# Substitutions in a minibinder against a Burkholderia Tox-REase-5 domain-containing protein

Target, a Tox-REase-5 domain-containing protein from Burkholderia: MQRRNWSMSDNSREYQGRITGFPYSVEEAWSMEWVWQRDFDGFRPESCLLIEAKAKYDQFLNKLDVPYTKAFDDMEEQAAGQAAIVDDHPPARLKWYFQTERTWNYMRAPLARLHIQSEWVP

Starting minibinder: NLEEEQEIAREMAYNLVELNIELGDIPGFDKDKSRSKIVSAEFTSDGKLRVDLKVESFDDNGKKLSERIVTIEEPLNQ

Predicted structure:
Amino acid sequence: MQRRNWSMSDNSREYQGRITGFPYSVEEAWSMEWVWQRDFDGFRPESCLLIEAKAKYDQFLNKLDVPYTKAFDDMEEQAAGQAAIVDDHPPARLKWYFQTERTWNYMRAPLARLHIQSEWVP
Amino acid sequence: NLEEEQEIAREMAYNLVELNIELGDIPGFDKDKSRSKIVSAEFTSDGKLRVDLKVESFDDNGKKLSERIVTIEEPLNQ
């Protein structure tokens, strides 16, 4: 578990902390993250589950729910890198949580192709 | 209106910076020993989101070694 002081919106920092159960402070602008090859937001050891939490990404989707920047390509690249690590370490598993439904609906198929579980949790 | 656009630009900038850090796309950024802060975020007239990010680097004892401004531009397709 490692303290991070990255630029994050208050909402993203809160969501990551709520989903992972890791300590954080919006006021002091820090988060705790799981440092296992430095690519994951959290870890639940009882189920060997690595966790990624994505807050509000709907602003990168147009009115037809089509990405209009490379942000969603970057998320898919992040997921592919995580999947490669997880695939090398049975019995580890990976789950992505999305705060918003539109982003989750777009990402669920790409994530499933990488064997990554996902869930919309507002 | 302009106020809503500014809020959207700043929210997008936070997510863009987070993705760039996760992917290792910010030169010299060390997840363990660097800190970042968004200085400005704006939509440009040529159709980009421009973000100025202050990056500070620290030694093992927490002493600041350097700081610099990194500009990130994200093209917005239409």

All structures and outcomes below were predicted by computation, not measured.

## Trial 1: Met12Leu

The starting design served as the parent, meaning the best design so far. Its Met12, in the first helix, lay against target Gln59 and Phe60. With Met12Leu, predicted binding suffered greatly. The variant could not be placed reliably on the target, perhaps because branched leucine lacked methionine's reach and flexibility.

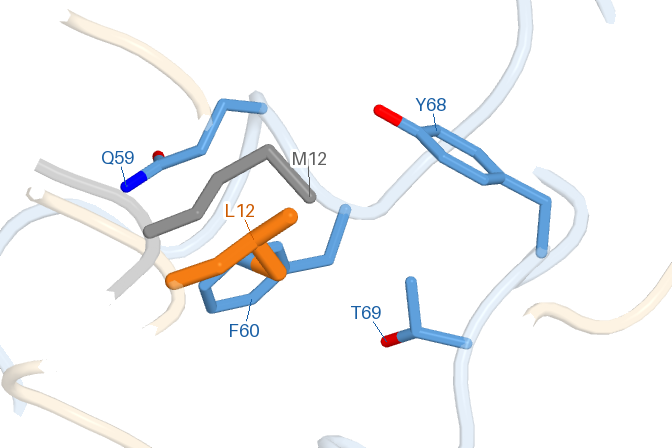
Met12Leu, with the old side chain gray, the new one orange and target residues, including Gln59 and Phe60, blue. Each close-up shows one of several predicted models, with close polar atoms joined by dashes; the discussion ignores those that don't recur across predictions.

## Trial 2: Glu11Asp

Glu11Asp shortened a helical side chain that grazed target Lys56 and Gln59. This binder was predicted to bind far more weakly than the parent. No dependable complex emerged. Since the charge was unchanged, aspartate's poorer helix propensity may have mattered.

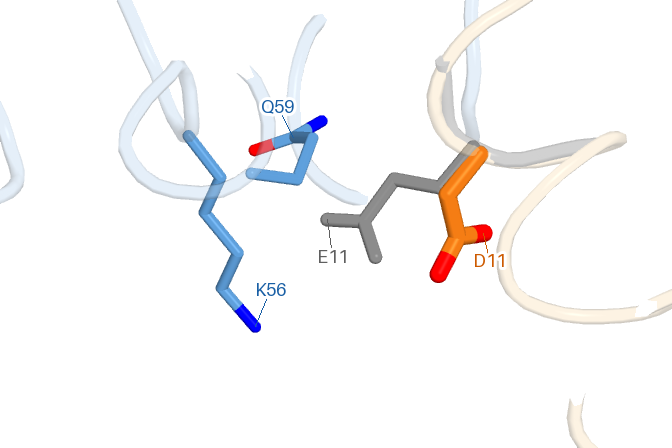
Glu11Asp overlaid on the parent's pose, beside target Lys56 and Gln59.

## Trial 3: Met12Ser, Glu22Leu and Arg35Ser

In the parent, Met12 touched target Gln59 and Phe60, helical Glu22 met target Trp6 and Gln78, and Arg35, on the first strand, met target Asn5. Introduced together, the substitutions were a setback for predicted binding. The binder's placement became uncertain, and no single change could be blamed.

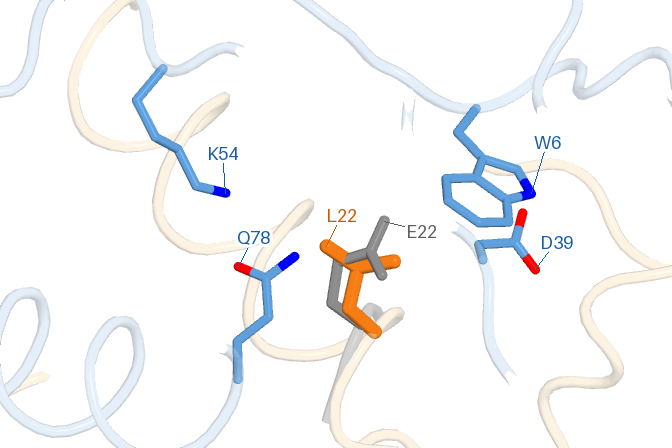
Glu22Leu with target Trp6, Asp39, Lys54 and Gln78.

## Trial 4: Glu11Tyr

Glu11Tyr put an aromatic ring where glutamate had brushed target Lys56 and Gln59. Introducing it brought a steep decline in predicted binding. No trustworthy arrangement was found. Both a smaller and a larger residue had now fared badly here, which glutamate's slight contacts did not explain.

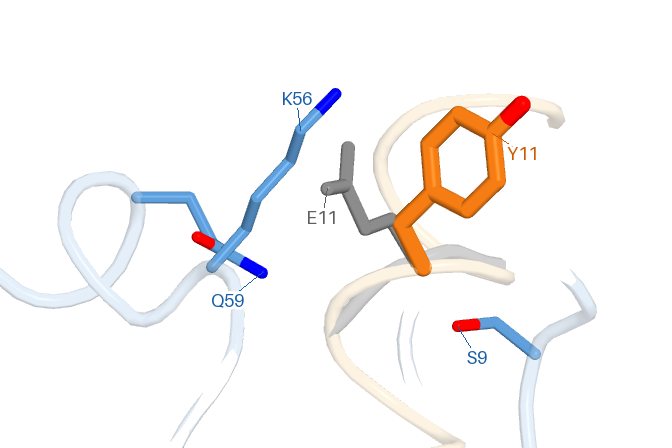
Glu11Tyr overlaid on the parent's pose, near target Ser9, Lys56 and Gln59.

## Trial 5: Met12Gln, Tyr14Leu and Glu18Ile

Along the binder's helix, Met12 met target Gln59 and Phe60, Tyr14 covered target Ser7 to Ser9, and Glu18 skimmed target Met8, Gln16 and Tyr57. The outcome of replacing all three was a large loss in predicted engagement. The complex was too uncertain to reveal a cause.

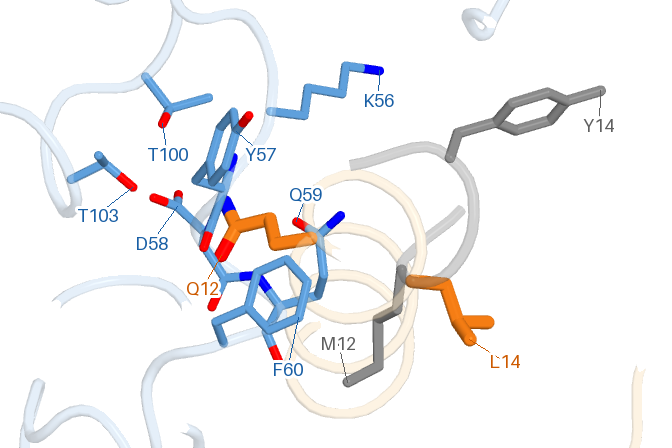
Tyr14Leu and Met12Gln overlaid on the parent's pose, with target residues including Lys56 to Phe60.

## Trial 6: Asn20Lys and Glu22His

Helical Asn20 had no lasting contact, while Glu22 rested on target Trp6 and Gln78, close to the target's acidic Glu33 and Asp41. With Asn20Lys and Glu22His, predicted binding improved, and this variant became the parent.

Lys20 formed a salt bridge with target Asp74, and His22 kept the packing without the like-charge pairing. Either change could have suited this acidic surface, although binder Asp25 now lay near target Asp74.

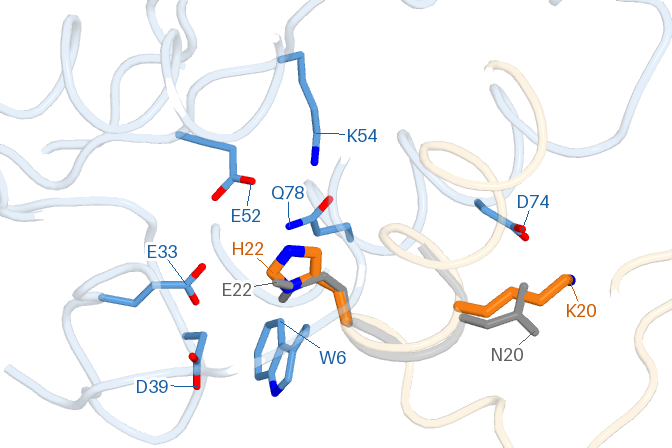
Glu22His and Asn20Lys with target residues including Trp6, Glu33, Asp74 and Gln78.

## Trial 7: Leu23Ser

Leu23Ser shrank a residue late in the helix that leaned on target Asp74, Glu77 and Gln78. This binder was expected to bind more weakly than the parent. Ser23 only grazed Glu77, so lost packing probably outweighed a new hydrogen bond from binder Glu18 to target Tyr57.

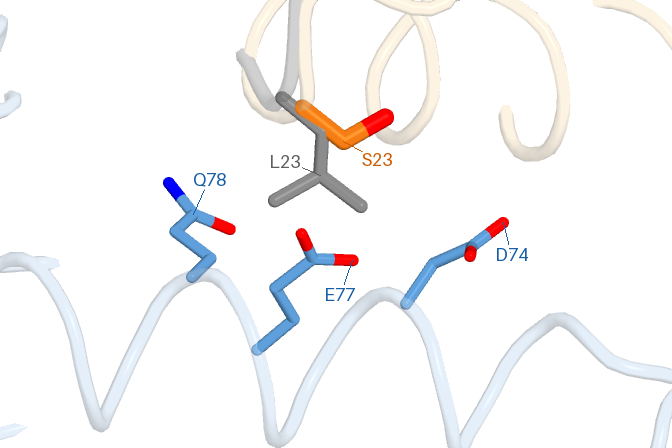
Leu23Ser with target Asp74, Glu77 and Gln78.

## Trial 8: Asn15Asp and Arg35Tyr

Helical Asn15 hydrogen-bonded to the backbone of target Lys56 and touched target Tyr57 and Phe60, while Arg35 met target Asn5. Introduced together, the substitutions were neutral for predicted binding and were not kept. Both new residues preserved the packing, and Asp15 bonded to target Gln59 instead of Lys56, possibly an even exchange.

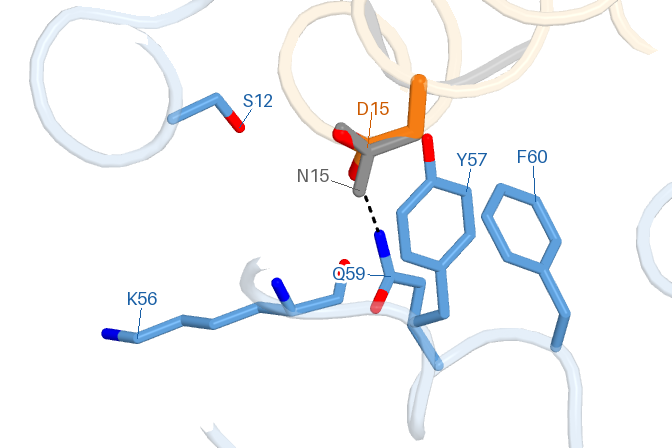
Asn15Asp with target Lys56, Tyr57, Gln59 and Phe60.

## Trial 9: Arg35Pro

Arg35Pro replaced the strand residue lying against target Asn5. Introducing it gave a decline in predicted binding. Pro35 scarcely reached Asn5, and binder Phe29 left target Trp6. Proline, with its constrained backbone and missing amide hydrogen, may have distorted the strand and adjoining loop.

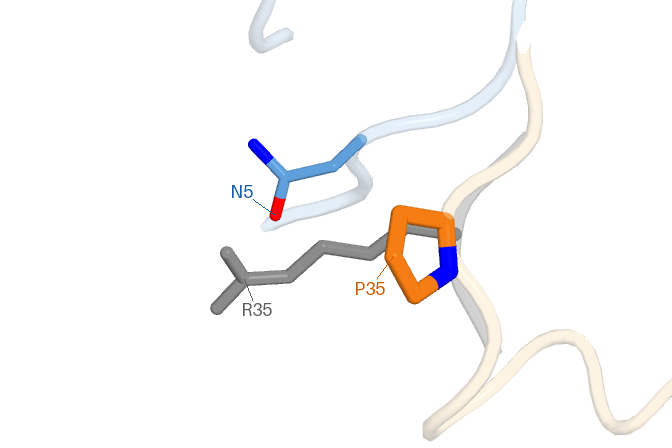
Arg35Pro beside target Asn5.

## Trial 10: Lys20Arg

Lys20Arg exchanged the residue salt-bridged to target Asp74 for another cation. The outcome for predicted engagement was an improvement, and Arg20 was carried forward. Arginine itself held no consistent contact, so the reason was unclear. The gain may have been indirect, as binder Asp25 no longer sat near target Asp74 and binder Glu11 hydrogen-bonded to target Gln59.

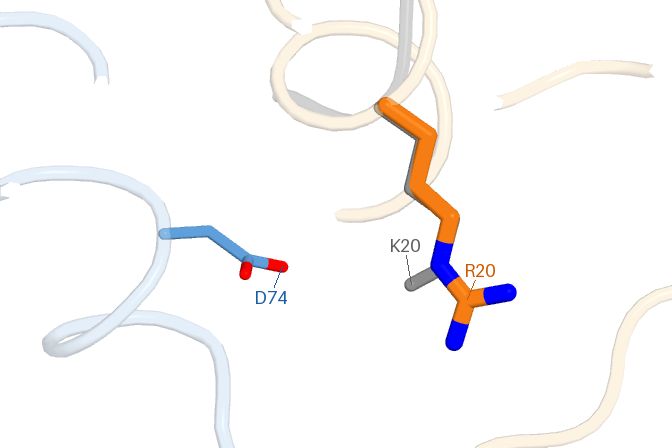
Lys20Arg with target Asp74.

## Trial 11: Met12Phe, Lys31Leu and Asn77Val

Met12 touched target Gln59 and Phe60. In the binder's loops, Lys31 met target Arg4 and Trp6, and Asn77 shared a backbone hydrogen bond with target Tyr68. With all three replaced, predicted binding suffered severely. Phe12 and Leu31 kept their partners, but Val77 and binder Leu76 both lost Tyr68. That release may have contributed, though the substitutions were not tested separately.

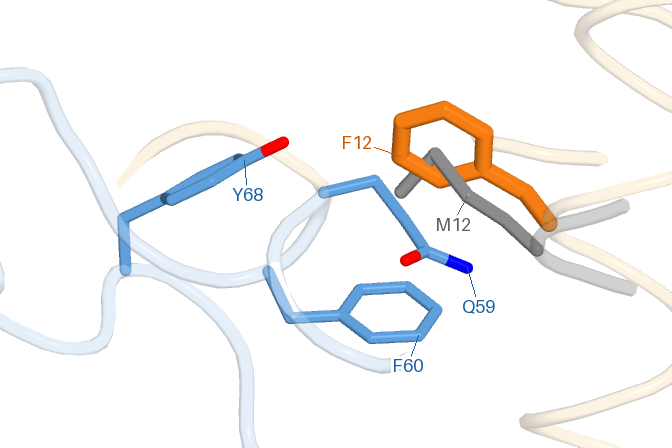
Met12Phe with target Gln59, Phe60 and Tyr68.

## Trial 12: Phe29Trp

Phe29Trp enlarged a loop residue resting on target Trp6. This binder was predicted to bind about as strongly as the parent, which was retained. Trp29 still met Trp6, but binder His22 no longer did. New bonds from binder Glu18 to target Lys54 and Tyr57 perhaps offset that loss.

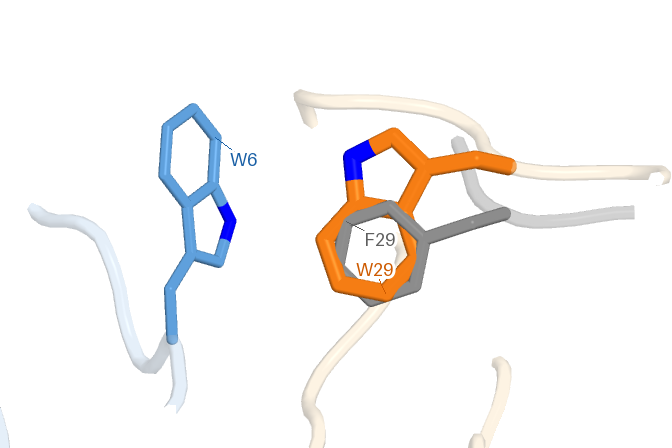
Phe29Trp beside target Trp6.

## Trial 13: Leu23Phe and Arg35Met

Leu23 sat against target Asp74, Glu77 and Gln78, and Arg35 against target Asn5. Introduced together, the substitutions were a major setback for predicted binding. The variant had no reliable placement. A rigid ring might have crowded the target helix, but Arg35Met could also have been responsible.

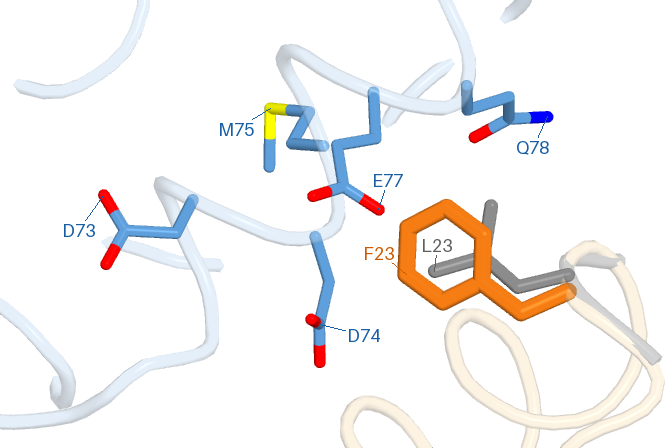
Leu23Phe with target residues including Asp74, Glu77 and Gln78.

## Trial 14: Ile8Leu, Leu23Asn and Asp25Lys

Helical Ile8 brushed target Gln59, Leu23 touched target Asp74, Glu77 and Gln78, and loop residue Asp25 had no regular partner. Introducing the three substitutions gave an improvement in predicted binding, and all entered the parent.

Leu8 settled against Gln59. Asn23 hydrogen-bonded to the target backbone at Asp74 and Gln78 while still touching Glu77, which also formed a salt bridge with Lys25. Polar partners plausibly suited this acidic helix, although no substitution could be credited alone.

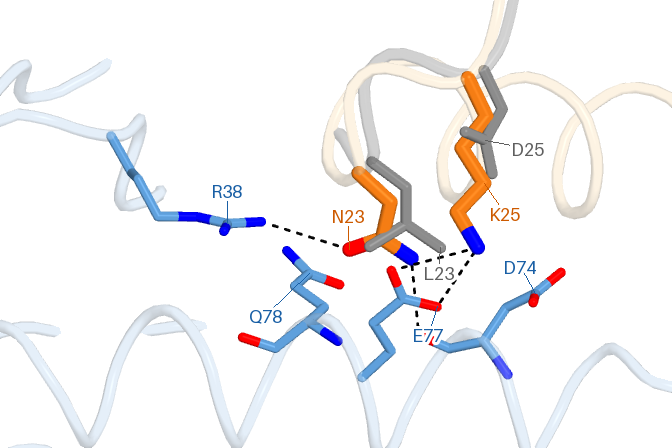
Leu23Asn and Asp25Lys with target Arg38, Asp74, Glu77 and Gln78.

## Trial 15: Tyr14Phe, Ile38Val and Leu76Lys

Tyr14 covered target Ser7 to Ser9, strand residue Ile38 bonded through its backbone to target Ser7, and Leu76 touched target Tyr68. The outcome of replacing them was essentially no change in predicted engagement, so the parent stayed. Phe14 kept the packing, suggesting that the hydroxyl was dispensable. Val38 and Lys76 made only glancing contacts, perhaps offset by a salt bridge from binder Lys31 to target Asp39.

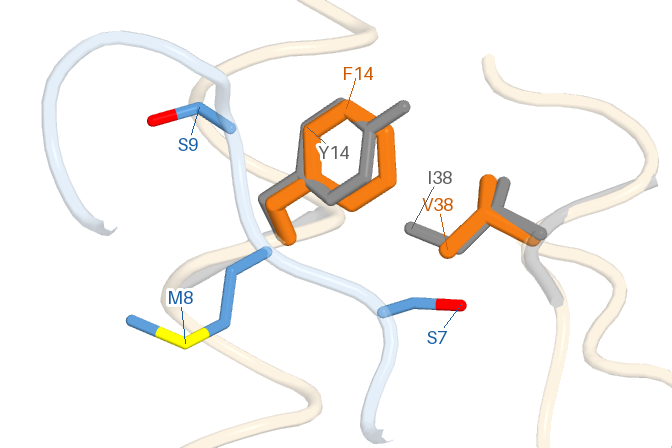
Tyr14Phe and Ile38Val with target Ser7, Met8 and Ser9.

## Trial 16: Glu11Leu, Leu19Met and Leu53Pro

Glu11 grazed target Gln59, helical Leu19 nestled among target Tyr57, Ala71, Asp74 and Met75, and Leu53, on the second strand, skimmed target Ser7. With these substitutions, predicted binding was largely unaffected, and none was kept. Met19 filled the same site, Leu11 remained peripheral and Pro53 lost contact. Leucine's high helix propensity may explain why it was tolerated at position 11.

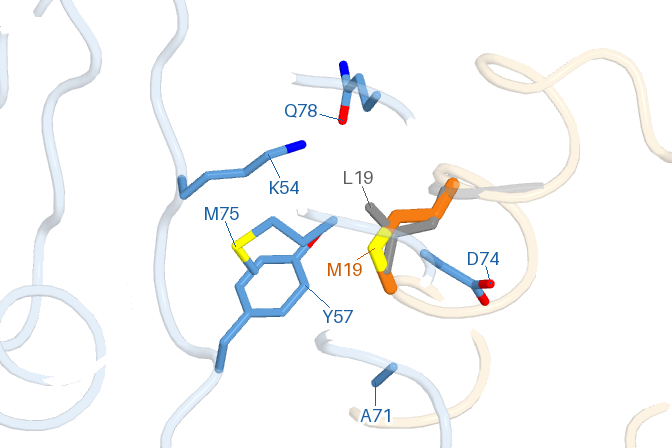
Leu19Met with target residues including Tyr57, Ala71, Asp74 and Met75.

## Trial 17: Asn23Arg and Leu76Ile

Asn23 bonded to the target backbone at Asp74 and Gln78, and Leu76 lay on target Tyr68. The doubly substituted binder was predicted to bind far more weakly than the parent. Ile76 touched target Tyr68 and Thr69. Arg23 formed salt bridges with target Asp74 and Glu77, but the backbone bonds and binder Lys25's bridge vanished, probably a poor trade.

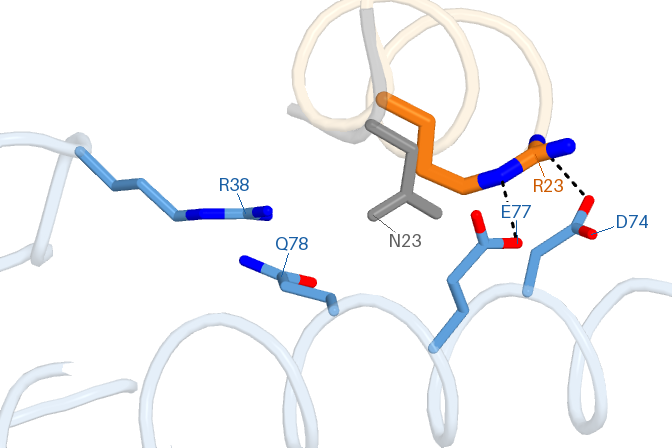
Asn23Arg with target Arg38, Asp74, Glu77 and Gln78.

## Trial 18: Glu74Trp

Binder Glu74, on the third strand, touched target Thr69 and hydrogen-bonded to the backbone of target Lys70. Introducing Glu74Trp gave no appreciable shift in predicted binding, and the parent stood. Trp74 found no stable partner, suggesting that the original contacts contributed little.

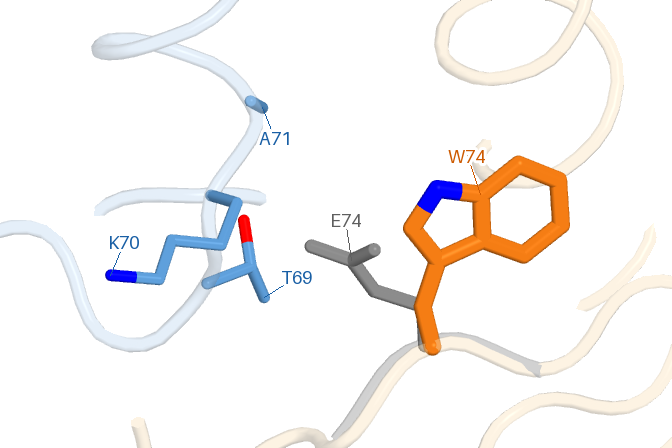
Glu74Trp with target Thr69, Lys70 and Ala71.

## The best design and what the target wants

The best design came from trial 14 and was predicted to bind far better than the start. It carried Ile8Leu, Asn20Arg, Glu22His, Leu23Asn and Asp25Lys.

Final sequence: NLEEEQELAREMAYNLVELRIHNGKIPGFDKDKSRSKIVSAEFTSDGKLRVDLKVESFDDNGKKLSERIVTIEEPLNQ

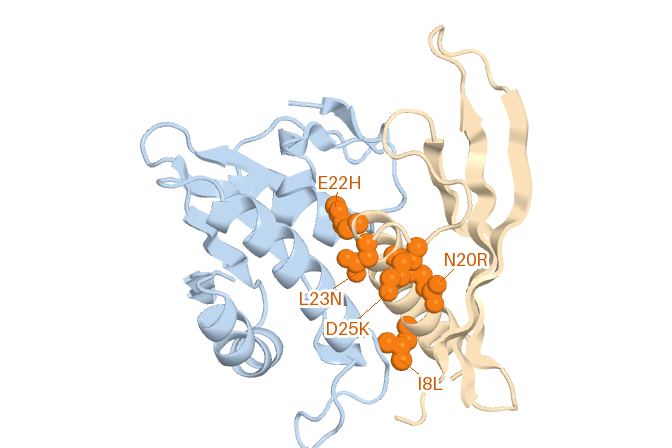
The final complex, with the target pale blue, the binder pale orange and side chains differing from the start as orange spheres.

The predictions favored a binder helix presenting nonpolar side chains at positions 8, 12, 16 and 19 to the target surface around Tyr57, Gln59, Phe60 and Ala71. Every variant lacking Met12 fared worse, whereas position 19 accepted leucine or methionine. Near the target's N terminus, the favored designs had aromatic rings at binder positions 14 and 29 and a strand hydrogen-bonded to target Ser7.

Toward the target's acidic residues, the predictions favored neutral polar or positive side chains: Arg20, His22, Asn23 and Lys25. They argued against aspartate or tyrosine at position 11, proline at 35 and serine at 23. Less certainly, because other substitutions came with them, they also disfavored acids at 22 and 25 and bulky phenylalanine or arginine at 23.